The target is a STAS (sulfate transporter/antisigma-factor antagonist) domain protein from Pseudonocardia. The site spans helices and neighbouring loops, where hydrophobic side chains lie among charged ones.

Target sequence: MEEQPERVSSPSEWHSAEGEARAVWLRPGVVCVSLTGEIDLLNCDGMGRWLEGLPADTIQLDLTGVRFLAVCGARRLAHLRAELQARSGTLRVLPPREPVIRRVLEATGPFEIVEPVVDSSG

The starting binder is an antibody Fv, numbered sequentially along each chain: VH: EVQLVESGGGLVQPKGSLKLSCAASGFTFSSYYMNWVRQAPGKGLEWVARIEDESKNYATYYADSVKDRFTISRDDSQSMLYLQMNNLKTEDTAMYYCVREEEILSDYSVSEPLDYWGQGTLVTVSA VL: DIQMTQSTSSLSASLGDRVTISCRASQDLYSYLNWYQQKPDGTVKVLIYYANKLESGVPSRFSGSGSGTDYSLTISNLEQEDIATYFCQQEKDDASTFGGGTKLEIK

Co-folded model of the target and the binder:
Amino acid sequence: MEEQPERVSSPSEWHSAEGEARAVWLRPGVVCVSLTGEIDLLNCDGMGRWLEGLPADTIQLDLTGVRFLAVCGARRLAHLRAELQARSGTLRVLPPREPVIRRVLEATGPFEIVEPVVDSSG
Amino acid sequence: EVQLVESGGGLVQPKGSLKLSCAASGFTFSSYYMNWVRQAPGKGLEWVARIEDESKNYATYYADSVKDRFTISRDDSQSMLYLQMNNLKTEDTAMYYCVREEEILSDYSVSEPLDYWGQGTLVTVSA
Amino acid sequence: DIQMTQSTSSLSASLGDRVTISCRASQDLYSYLNWYQQKPDGTVKVLIYYANKLESGVPSRFSGSGSGTDYSLTISNLEQEDIATYFCQQEKDDASTFGGGTKLEIK
């Protein structure tokens, strides 16, 4: 059963039935995008097109709120990385919380993973 | 043909130690993640530990029941998997299986089922 | 850890029957669920991966279904060689877990 979102996607927000994204600009050309929910065959193309339309040199993609990422969604992210690289930009990815999503990213990468600031000395 | 041969099981007292080995052949051992799974007499299967390959810096994972007592390791040059078991308890009594996991990639998932199992080696922990 | 429950511990059926074995997870697995068969001699093989995908070499009378927290293994046209214990296993977490098993016997 498809859920109808309450608002339409915009330059700062992308909405679908199962997944959402929000863009916060850190400075000109540098955007942090928080992706949440589930990315699958139904919404991965919409996510990809919205990300590709951002006027950014650097996209920092926060996947910690993602519960499911299909391989097709990760391939859209790989395409985004290649397009950014072609114009001297970069895609930086915060690692997701779910192990299976990390597995999917590793299978479709490489991605530049930005580790969160955590005291991991041990 | 894929073969996994466990050894090193035996009788041991509580708080003792034991090291299990698994000799692998018939496949490129260094390219696979490897696991230990155990089964107490008359009981079900319990996953124990996993070790990944060199590309993942040999990352290891453990069941809560064995964490800090057991250590999984591998020697890719000899195609050997190991399980060092310390501070053993009676509830660790089980048949221990050496198990390979395969990787299956599709458009929506990366699955890693446990596709080849050894015959097992029996560990008995009793006073 | 994700808890895996097979509420039926043993099950008896006749040759030719359709048998369904259930498995419930304590959280959504997003189909990262496998099924294993352990024969009476102790040998184990994987039957189904990713909830409903048939492993190579496994007879088509085995099938998997389900999503979210509820999953099932179905054996159609039961044969004598299907006497075994069946386990579900989640691989969503780094710490994998098995269900308690369902022992299948032929009447």
């Amino acid at each position: 059963m498809e859920e109808q979102p309450e608002r339409v996607s915009s330059p700062s927000e992308w909405h679908s039935a199962e997944g959402e994204a929000r863009a916060v600009w850190l400075r000109p050309g540098v955007v942090c995008v928080s992706l949440t929910g589930e990315i699958d065959l139904l919404n991965c193309d919409g996510m990809g097109r919205w990300l590709e339309g951002l006027p950014a040199d650097t996209i920092q993609l926060d996947l910690t709120g993602v519960r499911f990422l299909a391989v097709c969604g990760a391939r859209r992210l790989a395409h985004l990385r290649a397009e950014l690289q072609a114009r001297s930009g970069t895609l930086r990815v915060l690692p997701p919380r779910e192990p299976v999503i990390r597995r999917v990213l590793e299978a479709t990468g490489p991605f530049e993973i930005v580790e969160p600031v955590v005291d991991s000395s041990g | 043909e894929v073969q996994l041969v466990e050894s090193g099981g035996g009788l041991v007292q509580p708080k003792g130690s034991l090291k299990l080995s698994c000799a692998a052949s018939g496949f490129t051992f260094s390219s696979y993640y490897m696991n230990w799974v155990r089964q107490a007499p008359g009981k079900g299967l319990e996953w124990v530990a996993r070790i990944e390959d060199e590309s993942k810096n040999y990352a290891t994972y453990y069941a809560d029941s064995v964490k800090d007592r057991f250590t999984i390791s591998r020697d890719d040059s000899q195609s050997m998997l190991y399980l060092q078991m310390n501070n053993l308890k009676t509830e660790d009594t089980a048949m221990y299986y050496c198990v390979r996991e395969e990787e299956i990639l599709s458009d929506y998932s990366v699955s890693e089922p446990l596709d080849y199992w050894g015959q097992g080696t029996l560990v008995t922990v009793s006073a | 850890d994700i808890q895996m429950t097979q509420s039926t511990s043993s099950l008896s059926a006749s040759l030719g029957d359709r048998v369904t074995i259930s498995c419930r997870a304590s959280q959504d697995l997003y189909s990262y669920l496998n099924w294993y068969q352990q024969k009476p001699d102790g040998t184990v093989k994987v039957l189904i991966y990713y909830a409903n995908k048939l492993e190579s070499g496994v007879p088509s009378r085995f099938s998997g279904s389900g999503s979210g927290t509820d999953y099932s293994l179905t054996i159609s046209n039961l044969e004598q060689e299907d006497i075994a214990t069946y386990f579900c296993q989640q691989e969503k977490d780094d710490a994998s877990t098995f269900g308690g098993g369902t022992k299948l016997e032929i009447k």

All structures and binding outcomes here come from prediction, and none has been measured.

Q: What happens with heavy L105I and light A95V?

A: Computed binding goes up. Heavy Ile105, in CDR-H3, rests against target Val71 as the leucine did, while light position 95 stays out of steady contact. Light Asp93 no longer sits near target Glu98, which may ease repulsion, but neither edit can be credited alone. Both carry forward.

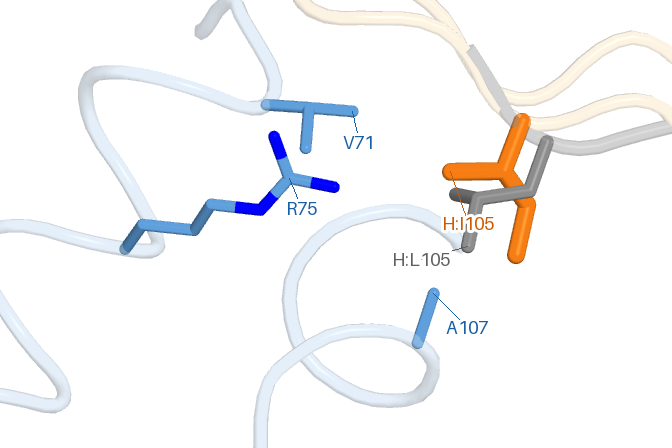
Heavy L105I near target Val71, Arg75 and Ala107, with the old side chain gray, the new one orange and the target blue. Each close-up shows one of several predicted models, with close polar atoms joined by dashes; the text counts only contacts that most of the models share.

Q: How does heavy S109I fare?

A: It underperforms the running best in silico. The CDR-H3 serine only grazed target Val71, whereas isoleucine lies against target Phe68. Heavy Tyr108 gains contact with target Phe68 and Ala70, but heavy Ile105 loses Val71, so the added bulk may shift the loop unfavorably.

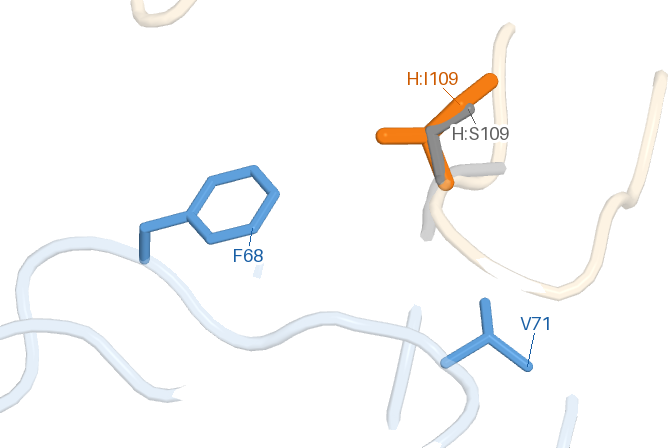
Heavy S109I with target Phe68 and Val71.

Q: What about light Y50S?

A: Computed binding rises, and the edit stays. This CDR-L2 tyrosine merely brushed target Phe68, and serine makes no lasting contact. Heavy Tyr108 now settles against Phe68, suggesting that removing one ring makes room for another.

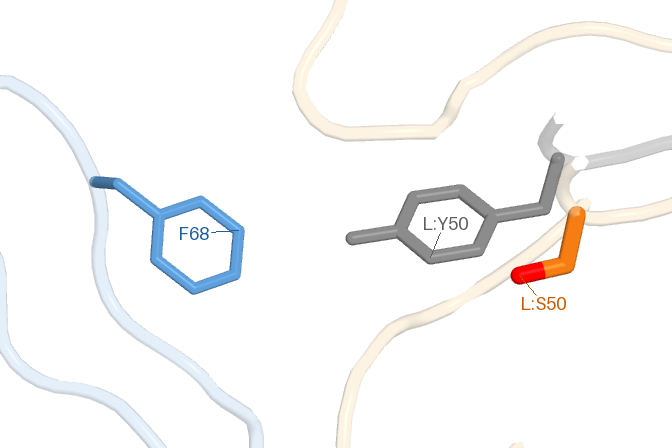
Light Y50S beside target Phe68.

Q: What does heavy I104V/E112L/L114F do?

A: Computed binding falls sharply, and the complex cannot be placed with confidence. Of these CDR-H3 residues, only Glu112 had steady target contact, lying against Arg103 and forming a salt bridge that leucine cannot make. Any of the three edits could contribute.

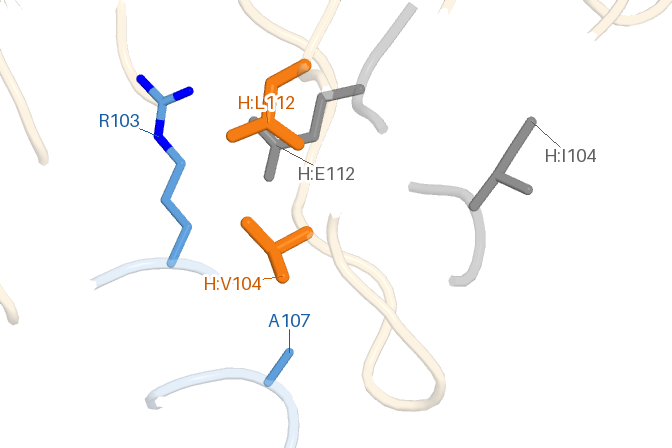
Heavy E112L and I104V with target Arg103 and Ala107.

Q: And heavy E112L alone?

A: This design underperforms badly in silico, again without a reliable pose. In this version of the loop, swapping the charged partner of target Arg103 for leucine is enough to cause the drop.

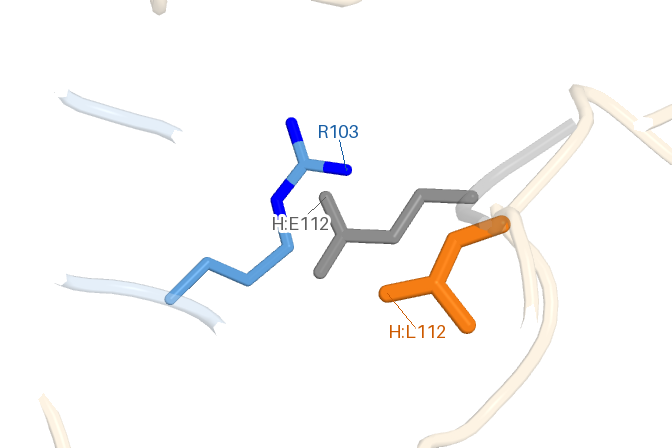
Heavy E112L laid onto the earlier design's pose, with target Arg103.

Q: What comes of heavy S106A?

A: Computed binding drops steeply, leaving the pose uncertain. Ser106 only skimmed target Val71 and Arg75, so its contacts don't explain the loss. Its hydroxyl may help hold CDR-H3 in shape.

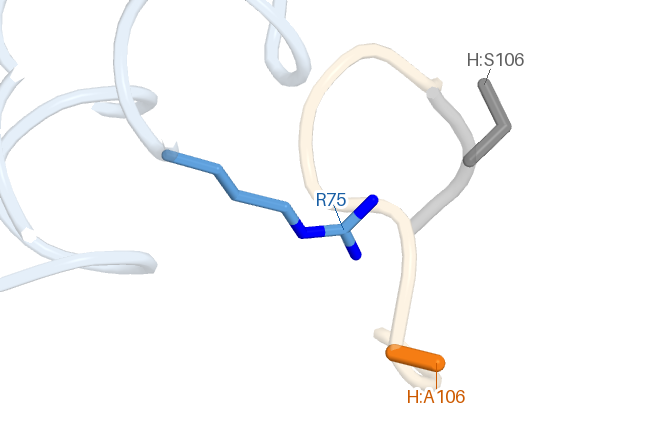
Heavy S106A laid onto the earlier design's pose, with target Arg75.

Q: How about heavy Y108H with light D93N?

A: The pair does far worse in silico, and no dependable pose emerges. Heavy Tyr108 covered target Leu41 and Phe68 and made a backbone hydrogen bond with Val71, while light Asp93 hardly reached target Pro99. The smaller, more polar histidine is the likelier cause, though it is not tested alone.

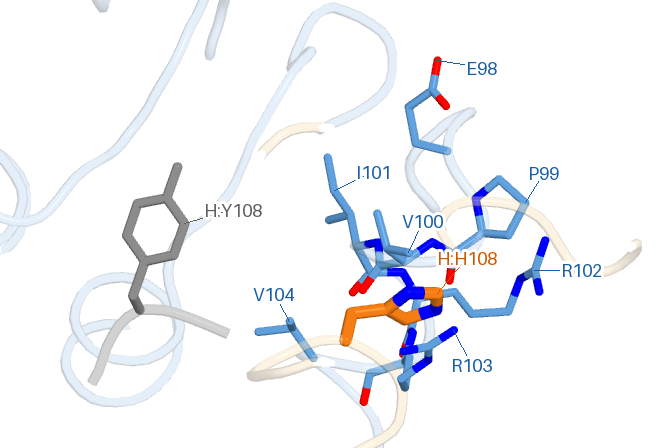
Heavy Y108H laid onto the earlier design's pose, with target residues Glu98 through Val104.

Q: Where does heavy I104V/E112L/P113Y land?

A: It outperforms the running best in silico, and all three edits carry forward. Heavy Leu112 lies against target Arg103 without the salt bridge, and positions 104 and 113 have no steady target contact before or after.

The earlier triple edit shared I104V/E112L but changed Leu114 instead of Pro113. Replacing the rigid proline plausibly lets the loop accommodate leucine, although P113Y is never tested alone. An edit's value can depend on its neighbours.

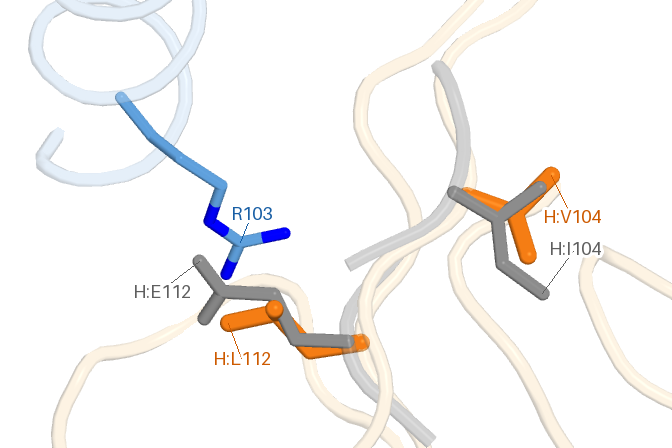
Heavy E112L and I104V with target Arg103.

Q: What is the effect of heavy V110W?

A: Computed binding goes down a long way. Val110 nestled against target Arg103 and Val104, with a backbone hydrogen bond to Arg103. Tryptophan still touches both and reaches target Ala107, but the hydrogen bond disappears, perhaps because the large ring displaces the backbone.

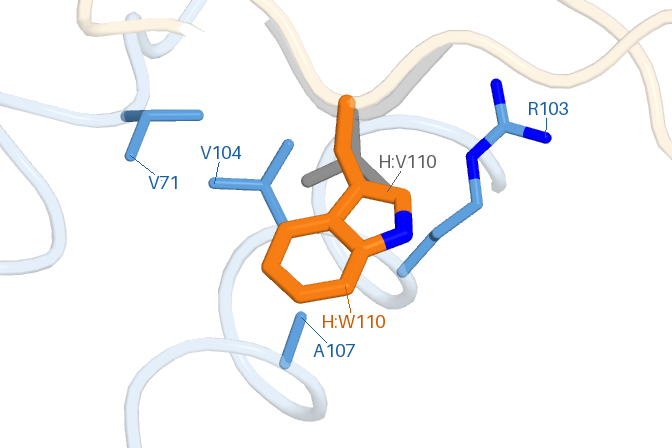
Heavy V110W among target Val71, Arg103, Val104 and Ala107.

Q: What happens with heavy S109K?

A: Computed binding declines. Like isoleucine before it, lysine trades serine's faint touch on target Val71 for contact with Phe68. Since a hydrophobic and a charged replacement both do worse, this position seems to prefer a small residue.

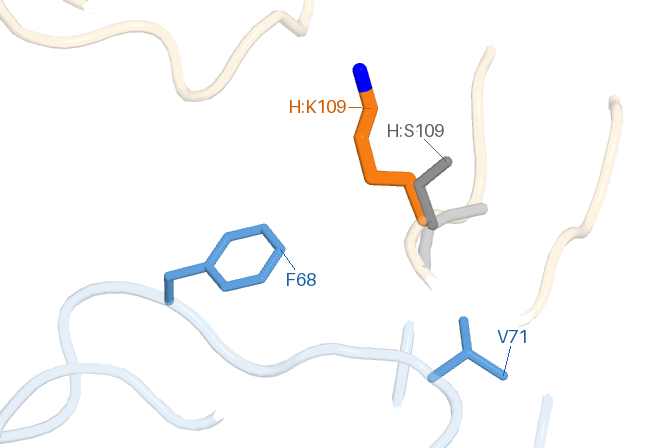
Heavy S109K with target Phe68 and Val71.

Q: How does heavy K56Y/S106R with light Y30W perform?

A: It falls far behind in silico. In CDR-H2, heavy Tyr56 touches target Arg102 and Glu106 but gives up lysine's salt bridge to Glu106. Heavy Arg106 just grazes target Val71. In CDR-L1, light Trp30 still lies on target Glu38 and Phe68, without tyrosine's hydrogen bond to Glu38.

Elsewhere, heavy Tyr61 gains a hydrogen bond to target Arg102, but heavy Glu52 nears the like-charged Glu106, and light Glu91 loses its salt bridge to target Arg103. The lost polar pairings probably outweigh the gains, though no single edit can be blamed.

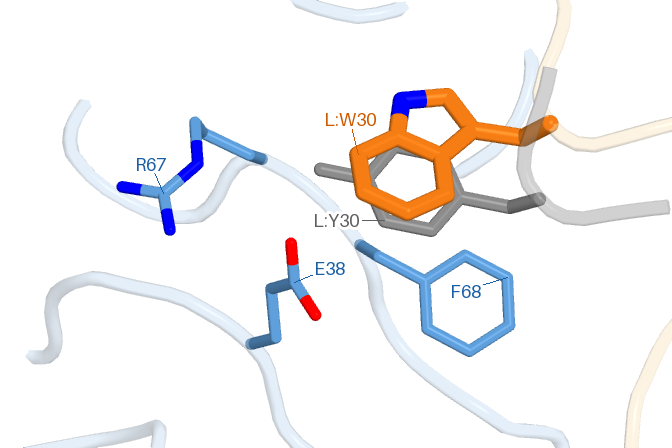
Light Y30W with target Glu38, Arg67 and Phe68.

Q: What about heavy D107Y/Y108H with light Y30R?

A: Computed binding is much lower. Heavy Tyr107 keeps the backbone hydrogen bonds to target Val71 and Cys72 and reaches Leu41, but forfeits aspartate's salt bridge to Arg75. Heavy His108 holds on to target Phe68 and the Val71 backbone while losing Leu41. Light Arg30 forms a salt bridge with target Glu38, yet sits near the positive Arg67. Preserved backbone bonds appear insufficient to offset these combined changes.

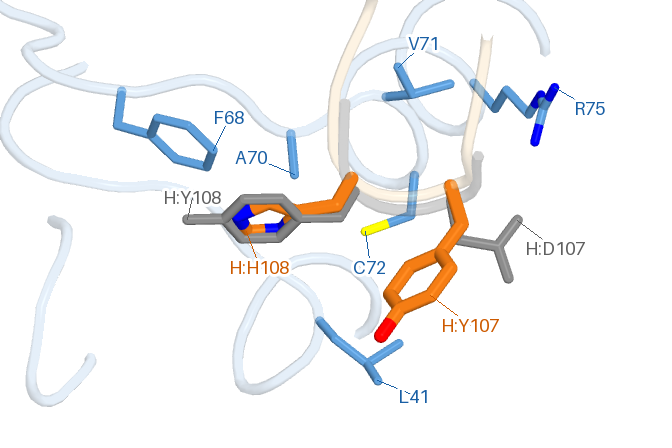
Heavy D107Y and Y108H with target Leu41, Phe68, Ala70, Val71, Cys72 and Arg75.

Q: What does light Y30E do?

A: The design underperforms by a wide margin in silico. Tyrosine hydrogen-bonded to target Glu38 and lay against it and Phe68, whereas glutamate makes only glancing contact with Arg67 and Phe68. Heavy Lys56 also loses its salt bridge to target Glu106. An acid is probably a poor substitute for a ring beside the acidic Glu38.

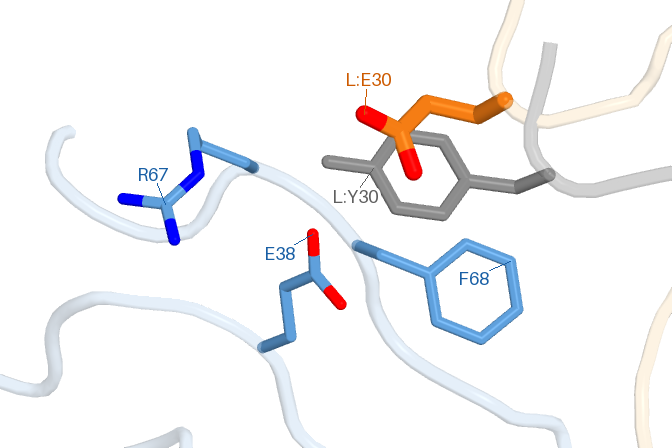
Light Y30E with target Glu38, Arg67 and Phe68.

Q: What comes of heavy D107N/Y108P with light D94R?

A: Computed binding plunges. Heavy Asn107 touches target Val71 and Cys72 and hydrogen-bonds to the Cys72 backbone, but the Arg75 salt bridge and the old backbone pairing are gone. Heavy Pro108 meets target Phe68 and Ala70 and retains the Val71 backbone bond, but leaves Leu41. In CDR-L3, light Arg94 stays on target Pro99 while bringing positive charge near Arg102.

Heavy Ile105 and Val110 gain target Ala107, and heavy Lys56 loses its close fit against Glu106. Poorer charge matching may explain the drop, but the edits cannot be separated.

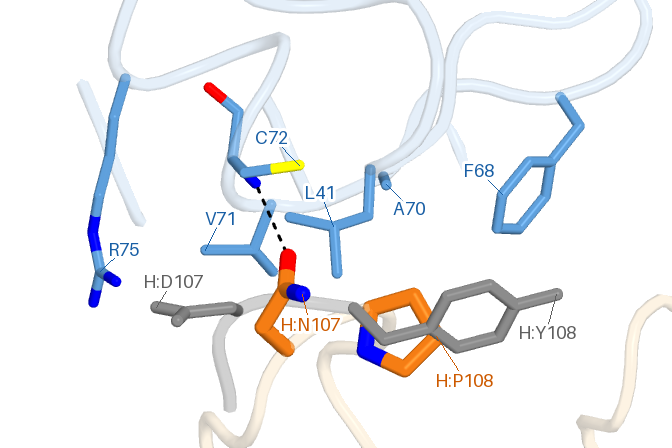
Heavy D107N and Y108P with target Leu41, Phe68, Ala70, Val71, Cys72 and Arg75.

The best design overall carries heavy I104V/L105I/E112L/P113Y and light Y50S/A95V. It far outperforms the start in silico, and its interface is predicted with confidence.

Final sequences: VH: EVQLVESGGGLVQPKGSLKLSCAASGFTFSSYYMNWVRQAPGKGLEWVARIEDESKNYATYYADSVKDRFTISRDDSQSMLYLQMNNLKTEDTAMYYCVREEEVISDYSVSLYLDYWGQGTLVTVSA VL: DIQMTQSTSSLSASLGDRVTISCRASQDLYSYLNWYQQKPDGTVKVLIYSANKLESGVPSRFSGSGSGTDYSLTISNLEQEDIATYFCQQEKDDVSTFGGGTKLEIK

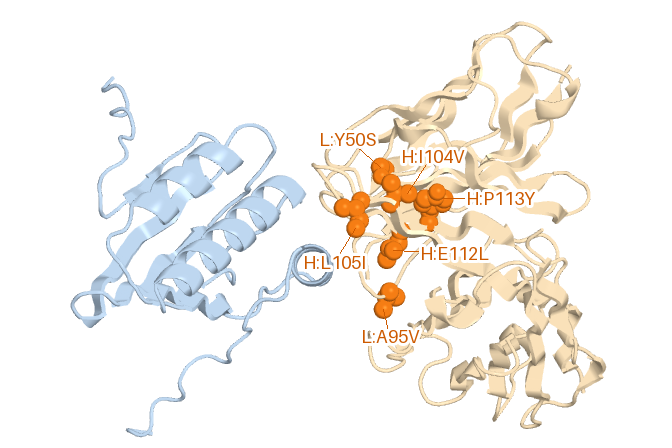
The whole final complex, with the target pale blue, the binder pale orange and side chains that differ from the start as orange spheres.

Against this target, the predictions favor a CDR-H3 that pairs with the backbone of Val71 and Cys72. Heavy Asp107 supplies an acid for target Arg75, heavy Tyr108 a ring for Leu41 and Phe68, and heavy Ile105 a hydrophobic partner for Val71. They favor serine at heavy 106 and 109, and a compact valine at heavy 110, against target Arg103 and Val104. Leucine at heavy 112 suits Arg103 only in the loop that also has Val104 and Tyr113.

Around that core, the best design pairs heavy Lys56 with target Glu106, light Glu91 with Arg103, and light Tyr30 with Glu38 and Phe68. Light Tyr32 and Lys92 cover target Val100, light Asp94 meets Pro99, and light 50 does better small. The predictions disfavor bulk at heavy 109 and 110, alanine at heavy 106 and an acid at light 30. Combined edits also warn, less conclusively, against removing the charge at heavy 107 or the tyrosine at heavy 108.